Designing an antibody Fv against a DUF86 domain-containing protein from Nitrobacteraceae

Target (residues written without a prefix): MPPSLGDRLTHIATAIQNIRGALAGRVLGDLQSDPVLLAAVERFLERISETSRHIPQDLKASEPTINWRRLADFGNWLRHGYHATDAGLL

Starting Fv (heavy chain H: and light chain L:, each numbered sequentially): VH: QVQLKESGPGLVAPSQSLSITCTVSGFSITLDLIHWVRQPPGKGLEWLGMMLFNGGVQYNSALKSRLSISKDNSKSQVFLKMNSLQTDDTAMYYCASVSLFISDEDGYWGQGTSVTVSS VL: DIVMTQSPSSLAMSVGQKVTMNCKSSQSLYDSEDGKDVAAWYQQKPGQSPKLLIYFASKRASGVPDRFIGSGSGTDFTLTISSVEAEDLADYFCQQDHGFLWTFGGGTKVEIK

In silico complex, binder last:
């Protein structure tokens, strides 16, 4: 059975809590100096961004503390093809 | 919560390079983006660039040829470098953090560091 | 690049008066992902760092008094201080944040008579 839209929103909220848990007690330098942790966080965020593309606006509105735009922007940054026109993307 | 503090050289001669460090400390329960902004005395805010947690960067297009934002082997630090300084680069330089995905955790700014470009 | 044009450059008001300042963007700030206009307002008191007042055009940041009212959509945005207080002496800047790029308006200096 494919996941419902409600299941997808729950998956995003759970993934955010997992990221917060993985970062608990840590500072930015811990993330920058641990390539395994960094890769895991990037993979979680990439999946969140992709899932969010399929969430209707009215469901996104039910989670107003999530910055859906920045999640989408980050996913686009990682996917490269839509945003390669900005020379500052690496 | 993220706490930020800038440190820089204070006084720099024209044609030299500026290097400013943003030290990021405290607990991070979000993935923060670090922005650089400057403010010449008595003038407005000018965005310089930003760094994502993964090291990706963006620059102000008008200043891009003189700017470099990096993280280094130093833990919890983001660096701003600006080449070919002139007197109109005299400003207060700020780093600021925004949350990548939590909308109500924005708006934390460092105190700023003053840079004067003079002979 | 998105340009933010802010007006007026300065005003002087007595305590209790209504302050209104405007910001126009060179293109729509409406973002279909959030269903909101990605416009912000910052306050900078003398000698201090900028402080976020308003995000998403009309949402007050934590701790911001109710007298600060953000409004507008598309390309036209307004910050209103419904009854100005002496502590509101500051510079105010509008800002946009698309694609991790920031643009600030030129600022409005609010003086209290």
């Amino acid at each position: 059975m494919p996941p419902s839209l409600g299941d997808r929103l729950t998956h995003i909220a759970t993934a955010i809590q997992n990221i917060r848990g993985a970062l608990a007690g840590r500072v930015l330098g811990d993330l920058q100096s641990d390539p395994v942790l960094l890769a895991a966080v990037e993979r979680f965020l990439e999946r969140i961004s992709e899932t969010s593309r399929h969430i209707p606006q009215d469901l996104k509105a039910s989670e107003p503390t999530i910055n859906w735009r920045r999640l989408a922007d980050f996913g686009n940054w990682l996917r490269h093809g839509y945003h390669a026109t900005d020379a500052g993307l690496l | 919560q993220v706490q930020l503090k800038e440190s820089g050289p204070g006084l720099v001669a024209p044609s030299q390079s500026l290097s400013i460090t943003c030290t990021v400390s405290g607990f991070s329960i979000t993935l923060d983006l670090i922005h650089w902004v400057r403010q010449p005395p008595g003038k407005g805010l000018e965005w310089l660039g930003m760094m994502l947690f993964n090291g990706g960067v963006q620059y102000n297009s008008a200043l891009k040829s003189r700017l470099s934002i990096s993280k280094d082997n130093s833990k919890s630090q983001v660096f701003l470098k600006m080449n070919s300084l002139q007197t109109d680069d005299t400003a207060m330089y700020y780093c600021a953090s925004v949350s990548l995905f939590i909308s109500d955790e924005d708006g934390y700014w460092g105190q700023g560091t003053s840079v004067t470009v003079s002979s | 690049d998105i340009v933010m044009t802010q007006s007026p450059s300065s005003l002087a008001m007595s305590v209790g008066q209504k302050v209104t300042m405007n910001c126009k963007s060179s293109q729509s700030l409406y973002d279909s992902e959030d269903g909101k206009d990605v416009a912000a307002w910052y306050q900078q008191k003398p000698g201090q760092s900028p402080k976020l007042l308003i995000y998403f055009a009309s949402k007050r940041a934590s701790g911001v008094p109710d007298r600060f009212i953000g409004s507008g959509s598309g390309t036209d945005f307004t910050l209103t201080i419904s009854s100005v207080e002496a502590e509101d002496l500051a510079d105010y800047f509008c800002q946009q944040d698309h694609g991790f790029l920031w643009t600030f308006g030129g600022g409005t200096k609010v003086e209290i008579k």

Every structure and outcome here is a model's prediction, and none has been tested experimentally.

Round 1. Next to the running best, our starting design, the H:Ser28 to Thr variant is predicted to bind equally well. Neither side chain at this CDR-H1 position holds a steady contact with the target, so the extra methyl group seems to have little to do. We keep serine.

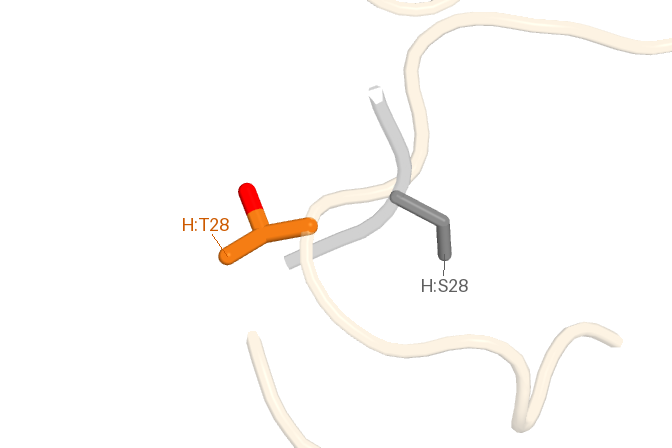
H:Ser28 to Thr, with the old binder overlaid on the new pose, old side chain gray and new orange; target residues, blue in these close-ups, are too distant to appear. Only one of the repeated predictions is pictured each time, with dashes for its possible hydrogen bonds; a bond that most other predictions lack is treated as absent in the text.

Round 2. After H:Leu31 to Phe and L:Asp34 to Arg, we expect a large loss in affinity. The leucine packs against Leu23, Val41 and Leu45, while the aspartate hydrogen-bonds to the backbone of Trp68 and Arg69. The variant has no reliable pose, so we can only suspect crowding by the ring or repulsion from Arg69.

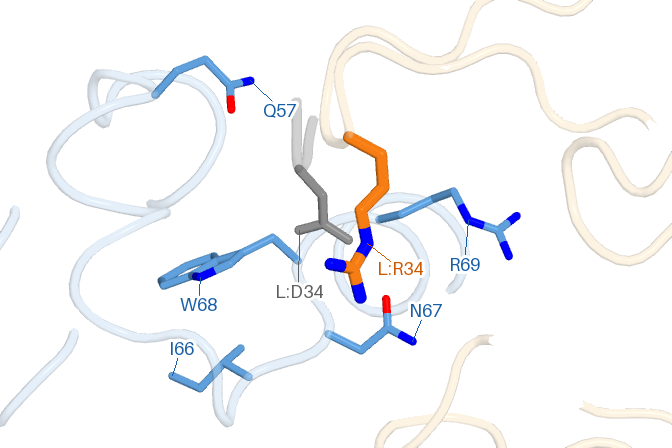
L:Asp34 to Arg, with target Gln57, Trp68 and Arg69.

Round 3. The binder carrying H:Phe53 to Ile and H:Ser103 to Gln shows a predicted loss of affinity. The CDR-H2 phenylalanine lies against Leu31, Leu38, Val41, Glu42, Leu45 and Phe74, a broad patch that isoleucine may struggle to cover. The CDR-H3 serine hydrogen-bonds to the backbone of Pro64 and Thr65. The new pose is uncertain, and either replacement could be responsible.

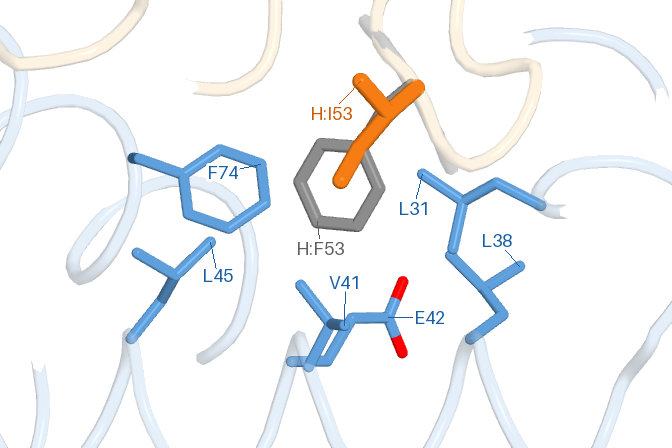
H:Phe53 to Ile, with target Leu38, Val41, Leu45 and Phe74.

Round 4. In the model, H:Gly56 to Ser with H:Val57 to Thr appears to compromise binding. The original CDR-H2 residues only graze Trp77, and their successors make no lasting contact. Elsewhere, H:Leu31 leaves Leu45 and H:Ser99 loses its backbone hydrogen bond to Arg70, so the cost may be indirect.

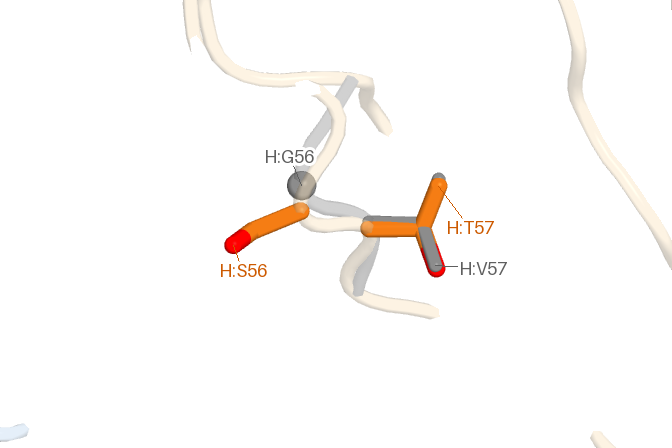
H:Gly56 to Ser and H:Val57 to Thr, with the old binder overlaid on the new pose and no target residue in range.

Round 5. Binding-wise, the H:Phe101 to Tyr variant is predicted to be impaired. This CDR-H3 ring nestles among Ile16, Leu45 and Leu71, and its backbone pairs with that of Asn67. Tyrosine yields no trustworthy pose, but a hydroxyl is plausibly unwelcome among such nonpolar neighbors.

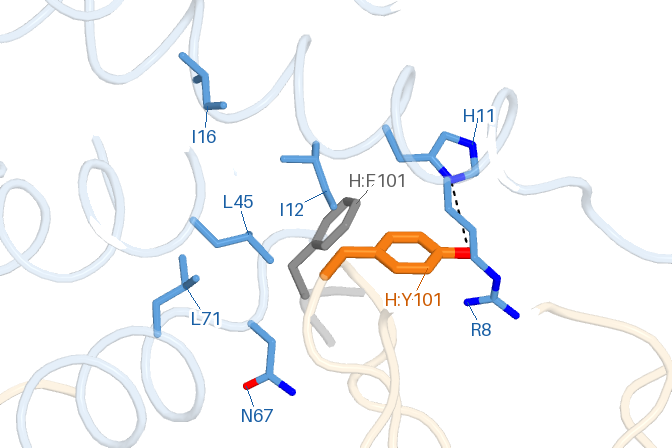
H:Phe101 to Tyr, with target Ile16, Leu45, Asn67 and Leu71.

Round 6. The computed affinity of the H:Ile29 to Gln variant, set against the running best, comes out ahead. Isoleucine only brushes Arg20, whereas glutamine packs against Ala24. Its longer, flexible side chain may reach this helix more easily from CDR-H1. We carry it forward.

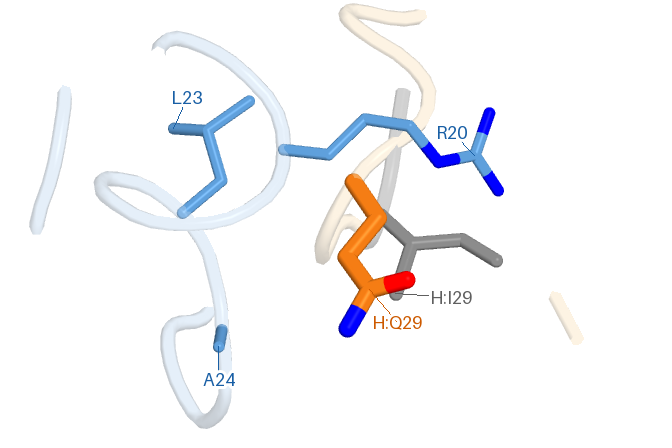
H:Ile29 to Gln, with target Arg20, Leu23 and Ala24.

Round 7. Next to the running best, the variant with H:Leu100 to Arg and L:Gly35 to Ser is predicted to bind far worse. The pose changes: where leucine rested on Phe74, arginine hydrogen-bonds to Asn76 and sits near the like charge of Arg79. The glycine hardly reached Gln57, and serine finds no steady partner. Trading nonpolar packing for repulsion is a likely cause, though the pair leaves that unproven.

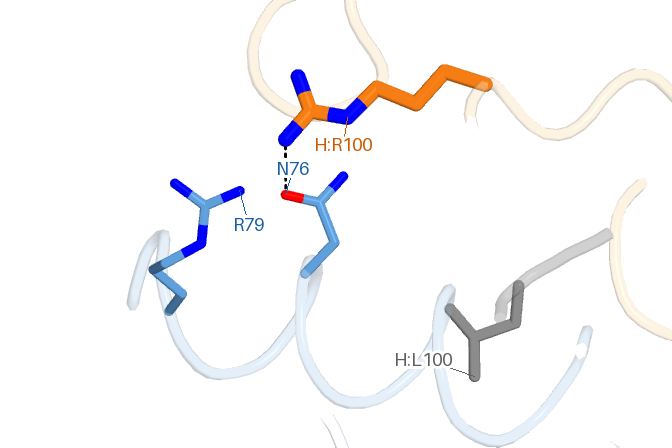
H:Leu100 to Arg, with target Asn76 and Arg79 and the old binder overlaid on the new pose.

Round 8. After H:Gln58 to Met and L:Asp97 to Glu, we expect a gain in affinity. Glutamine was skimming His83; methionine lays its nonpolar side chain on Trp77. In CDR-L3, glutamate preserves the salt bridges to Arg69 and Arg70, although it gives up a backbone hydrogen bond and approaches the negative Asp73. We cannot divide the credit, and both go forward.

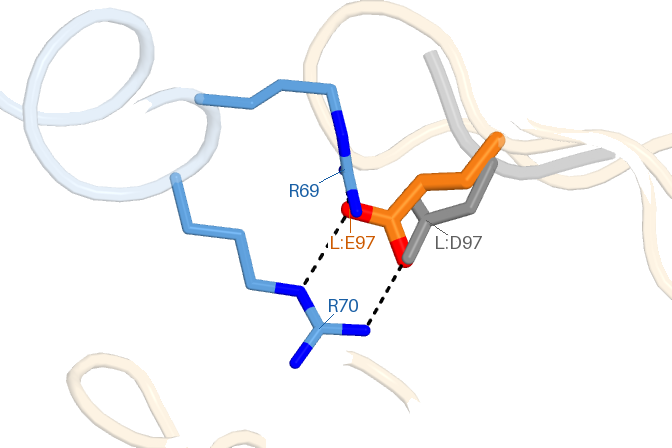
L:Asp97 to Glu, with target Arg69 and Arg70.

Round 9. In comparison to the running best, the binder carrying L:Asp31 to Ser shows essentially no change in predicted affinity. Aspartate packs against Arg69, and serine scarcely reaches it, suggesting that this CDR-L1 contact is dispensable. Aspartate stays.

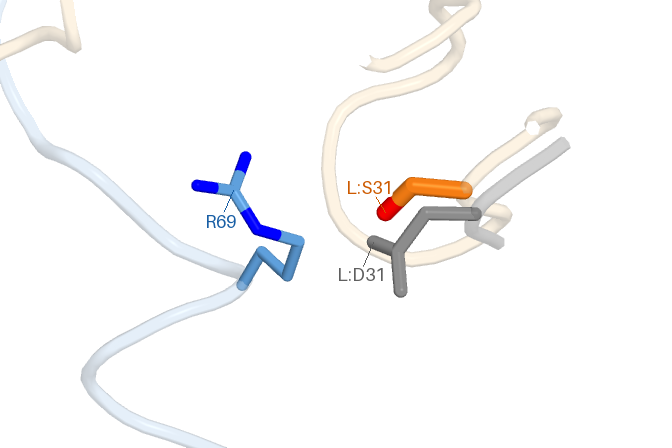
L:Asp31 to Ser, with target Arg69.

Round 10. By prediction, H:Ser99 to Asp appears to weaken binding. Yet aspartate retains the backbone hydrogen bond to Arg70 and adds a salt bridge to Arg20. Farther off, H:Thr30 gains packing on Arg26 through Leu28, while framework residues H:Asn73 and H:Ser76 lose their hold on Gly29, Gln32 and Ser33. Those losses may outweigh the new charge pair.

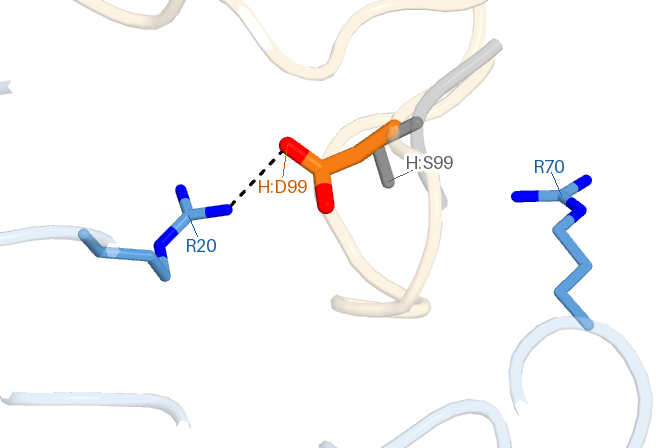
H:Ser99 to Asp, with target Arg20 and Arg70.

Round 11. Binding-wise, the H:Ile102 to Leu variant is modelled as about unchanged. A backbone hydrogen bond to Asn67 gives way to packing on Arg20, while neighboring H:Ser103 picks up a bond to Asn67. The exchange looks even, and isoleucine remains.

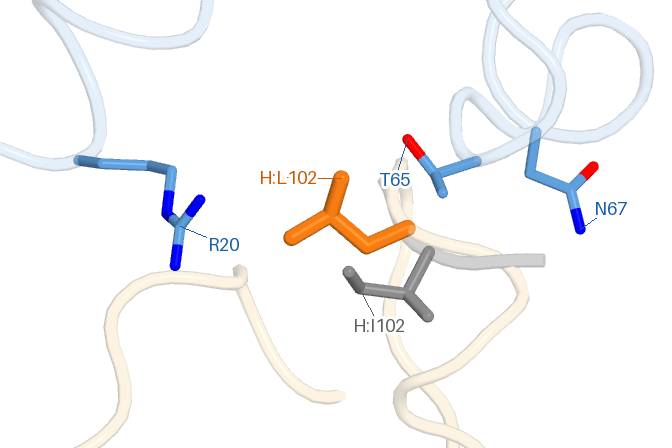
H:Ile102 to Leu, with target Arg20, Thr65 and Asn67.

Round 12. With H:Leu52 to Ile and L:Asp31 to Tyr, the computed affinity comes out behind. Both positions keep their partners: Phe74 and Trp77 for the first, Arg69 for the second. However, L:Glu33 loses its salt bridge to Lys60 and its packing on Trp68 and Ala72, which may cost more than the contacts gained elsewhere repay.

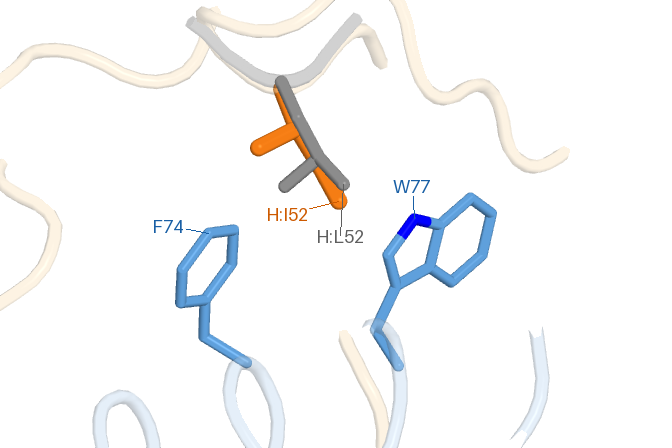
H:Leu52 to Ile, with target Phe74 and Trp77.

Round 13. Next to the running best, the variant with L:Glu97 to Ile and L:Phe100 to Val is predicted to bind much worse. Isoleucine cannot form glutamate's salt bridges with Arg69 and Arg70, and valine offers less surface than the ring that covers Arg70, Asp73 and Phe74. No dependable pose emerges to tell us which matters more.

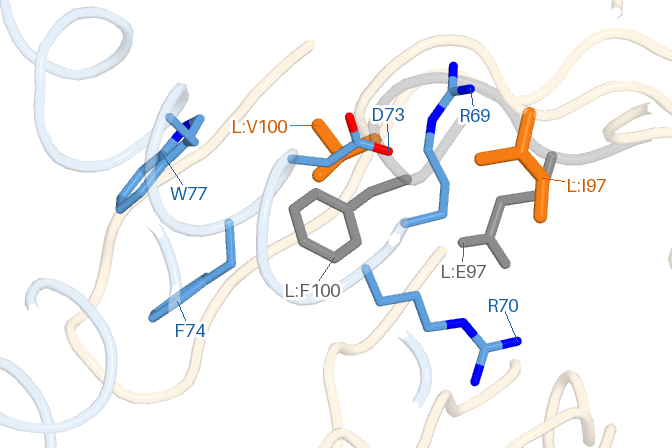
L:Glu97 to Ile and L:Phe100 to Val, with target Arg69, Arg70, Asp73 and Phe74.

Round 14. After H:Phe53 to Trp and L:Phe100 to Arg, we expect a large loss in affinity. The pose shifts. Tryptophan hydrogen-bonds to Glu42 and packs on Phe74, Trp77 and Leu78, but abandons Leu31, Leu38, Val41 and Leu45. Arginine leaves Arg70, Asp73 and Phe74 for Trp77. Both original rings appear to fit their patches better.

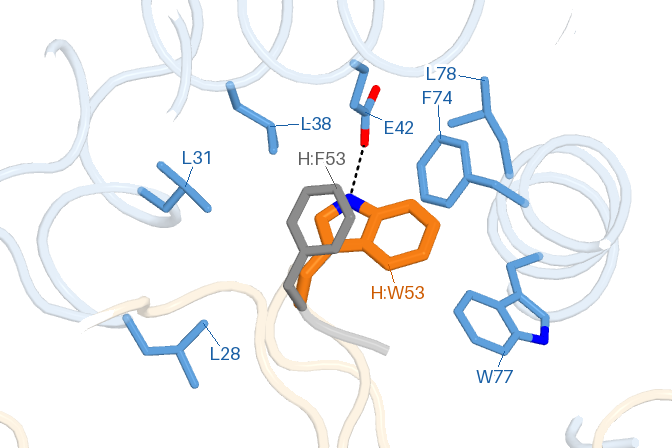
H:Phe53 to Trp, with target Glu42, Phe74, Trp77 and Leu78.

Round 15. The binder carrying H:Gln29 to Ile and H:Asp104 to Gly shows a predicted loss of affinity. Restoring isoleucine reduces packing on Arg20 and Ala24 to a glancing touch of Arg20, consistent with round 6. Glycine also forfeits aspartate's hydrogen bond to Asn67 and salt bridges to Arg69 and Arg70, so both replacements may contribute.

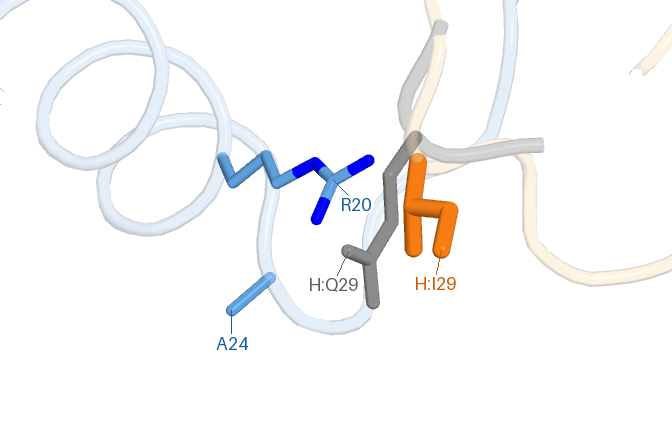
H:Gln29 to Ile, with target Arg20 and Ala24.

Round 16. In the model, H:Gly56 to Asp with L:Glu33 to Trp appears to boost binding. Aspartate packs against Trp77 and hydrogen-bonds to it, where glycine hardly made contact. Tryptophan surrenders the Lys60 salt bridge but keeps packing on Trp68, Arg69 and Ala72, extends it to Ser52, Arg53 and Lys60, and adds hydrogen bonds with Lys60 and Trp68. A broad ring plausibly suits the long stems of these basic side chains. Neither replacement is tested alone, and we keep both.

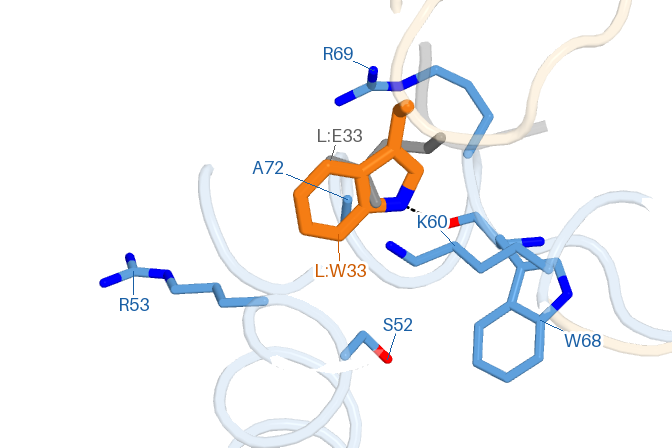
L:Glu33 to Trp, with target Ser52, Arg53, Lys60, Trp68, Arg69 and Ala72.

Round 17. Binding-wise, the variant with H:Phe101 to Ile and H:Asp104 to Pro is predicted to be severely impaired. Isoleucine holds Ile16 and the Asn67 backbone but loses Ile19 and Leu71. Proline packs on Thr65, which aspartate only grazes in the running best. H:Ser28 and H:Gln29 also lose backbone hydrogen bonds. An underfilled pocket, a stiffened CDR-H3 or both could explain the drop.

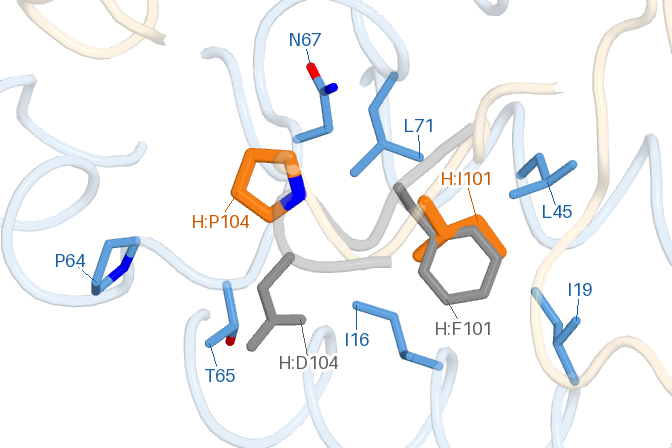
H:Phe101 to Ile and H:Asp104 to Pro, with target Ile16, Ile19, Thr65 and Leu71.

The overall best comes from round 16 and carries H:Ile29 to Gln, H:Gly56 to Asp, H:Gln58 to Met, L:Glu33 to Trp and L:Asp97 to Glu. It is predicted to bind far better than the start, with a confidently modelled interface.

Final Fv: VH: QVQLKESGPGLVAPSQSLSITCTVSGFSQTLDLIHWVRQPPGKGLEWLGMMLFNGDVMYNSALKSRLSISKDNSKSQVFLKMNSLQTDDTAMYYCASVSLFISDEDGYWGQGTSVTVSS VL: DIVMTQSPSSLAMSVGQKVTMNCKSSQSLYDSWDGKDVAAWYQQKPGQSPKLLIYFASKRASGVPDRFIGSGSGTDFTLTISSVEAEDLADYFCQQEHGFLWTFGGGTKVEIK

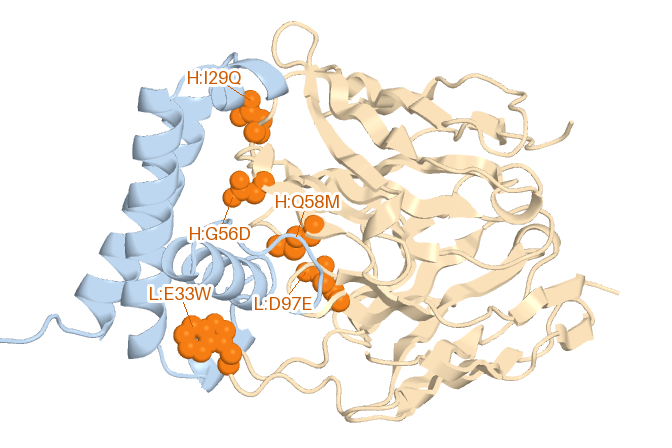
The final complex, with the target pale blue, the binder pale orange and the side chains that differ from the start as orange spheres.

So what does this target want? The predictions favor a nonpolar core: phenylalanine at H:53, H:101 and L:100, and leucine at H:31, H:52 and H:100, covering the surface from Ile16 and Leu45 to Phe74 and Trp77. They favor acidic partners for Arg70 at L:97 and H:106, and preserving the backbone hydrogen bonds from CDR-H3 to Thr65, Asn67 and Arg70. Around that core, they favor glutamine at H:29, methionine at H:58 and aspartate at H:56 against Trp77, and tryptophan at L:33 beside Trp68. Of these gains, only the glutamine is established on its own.

The predictions argue against tyrosine at H:101 and against aspartate at H:99, despite its extra salt bridge. On the weaker evidence of paired replacements, they also discourage resizing the core phenylalanines, removing the acid at L:97 or H:104, and placing arginine at L:34, H:100 or L:100, facing a surface already rich in arginines.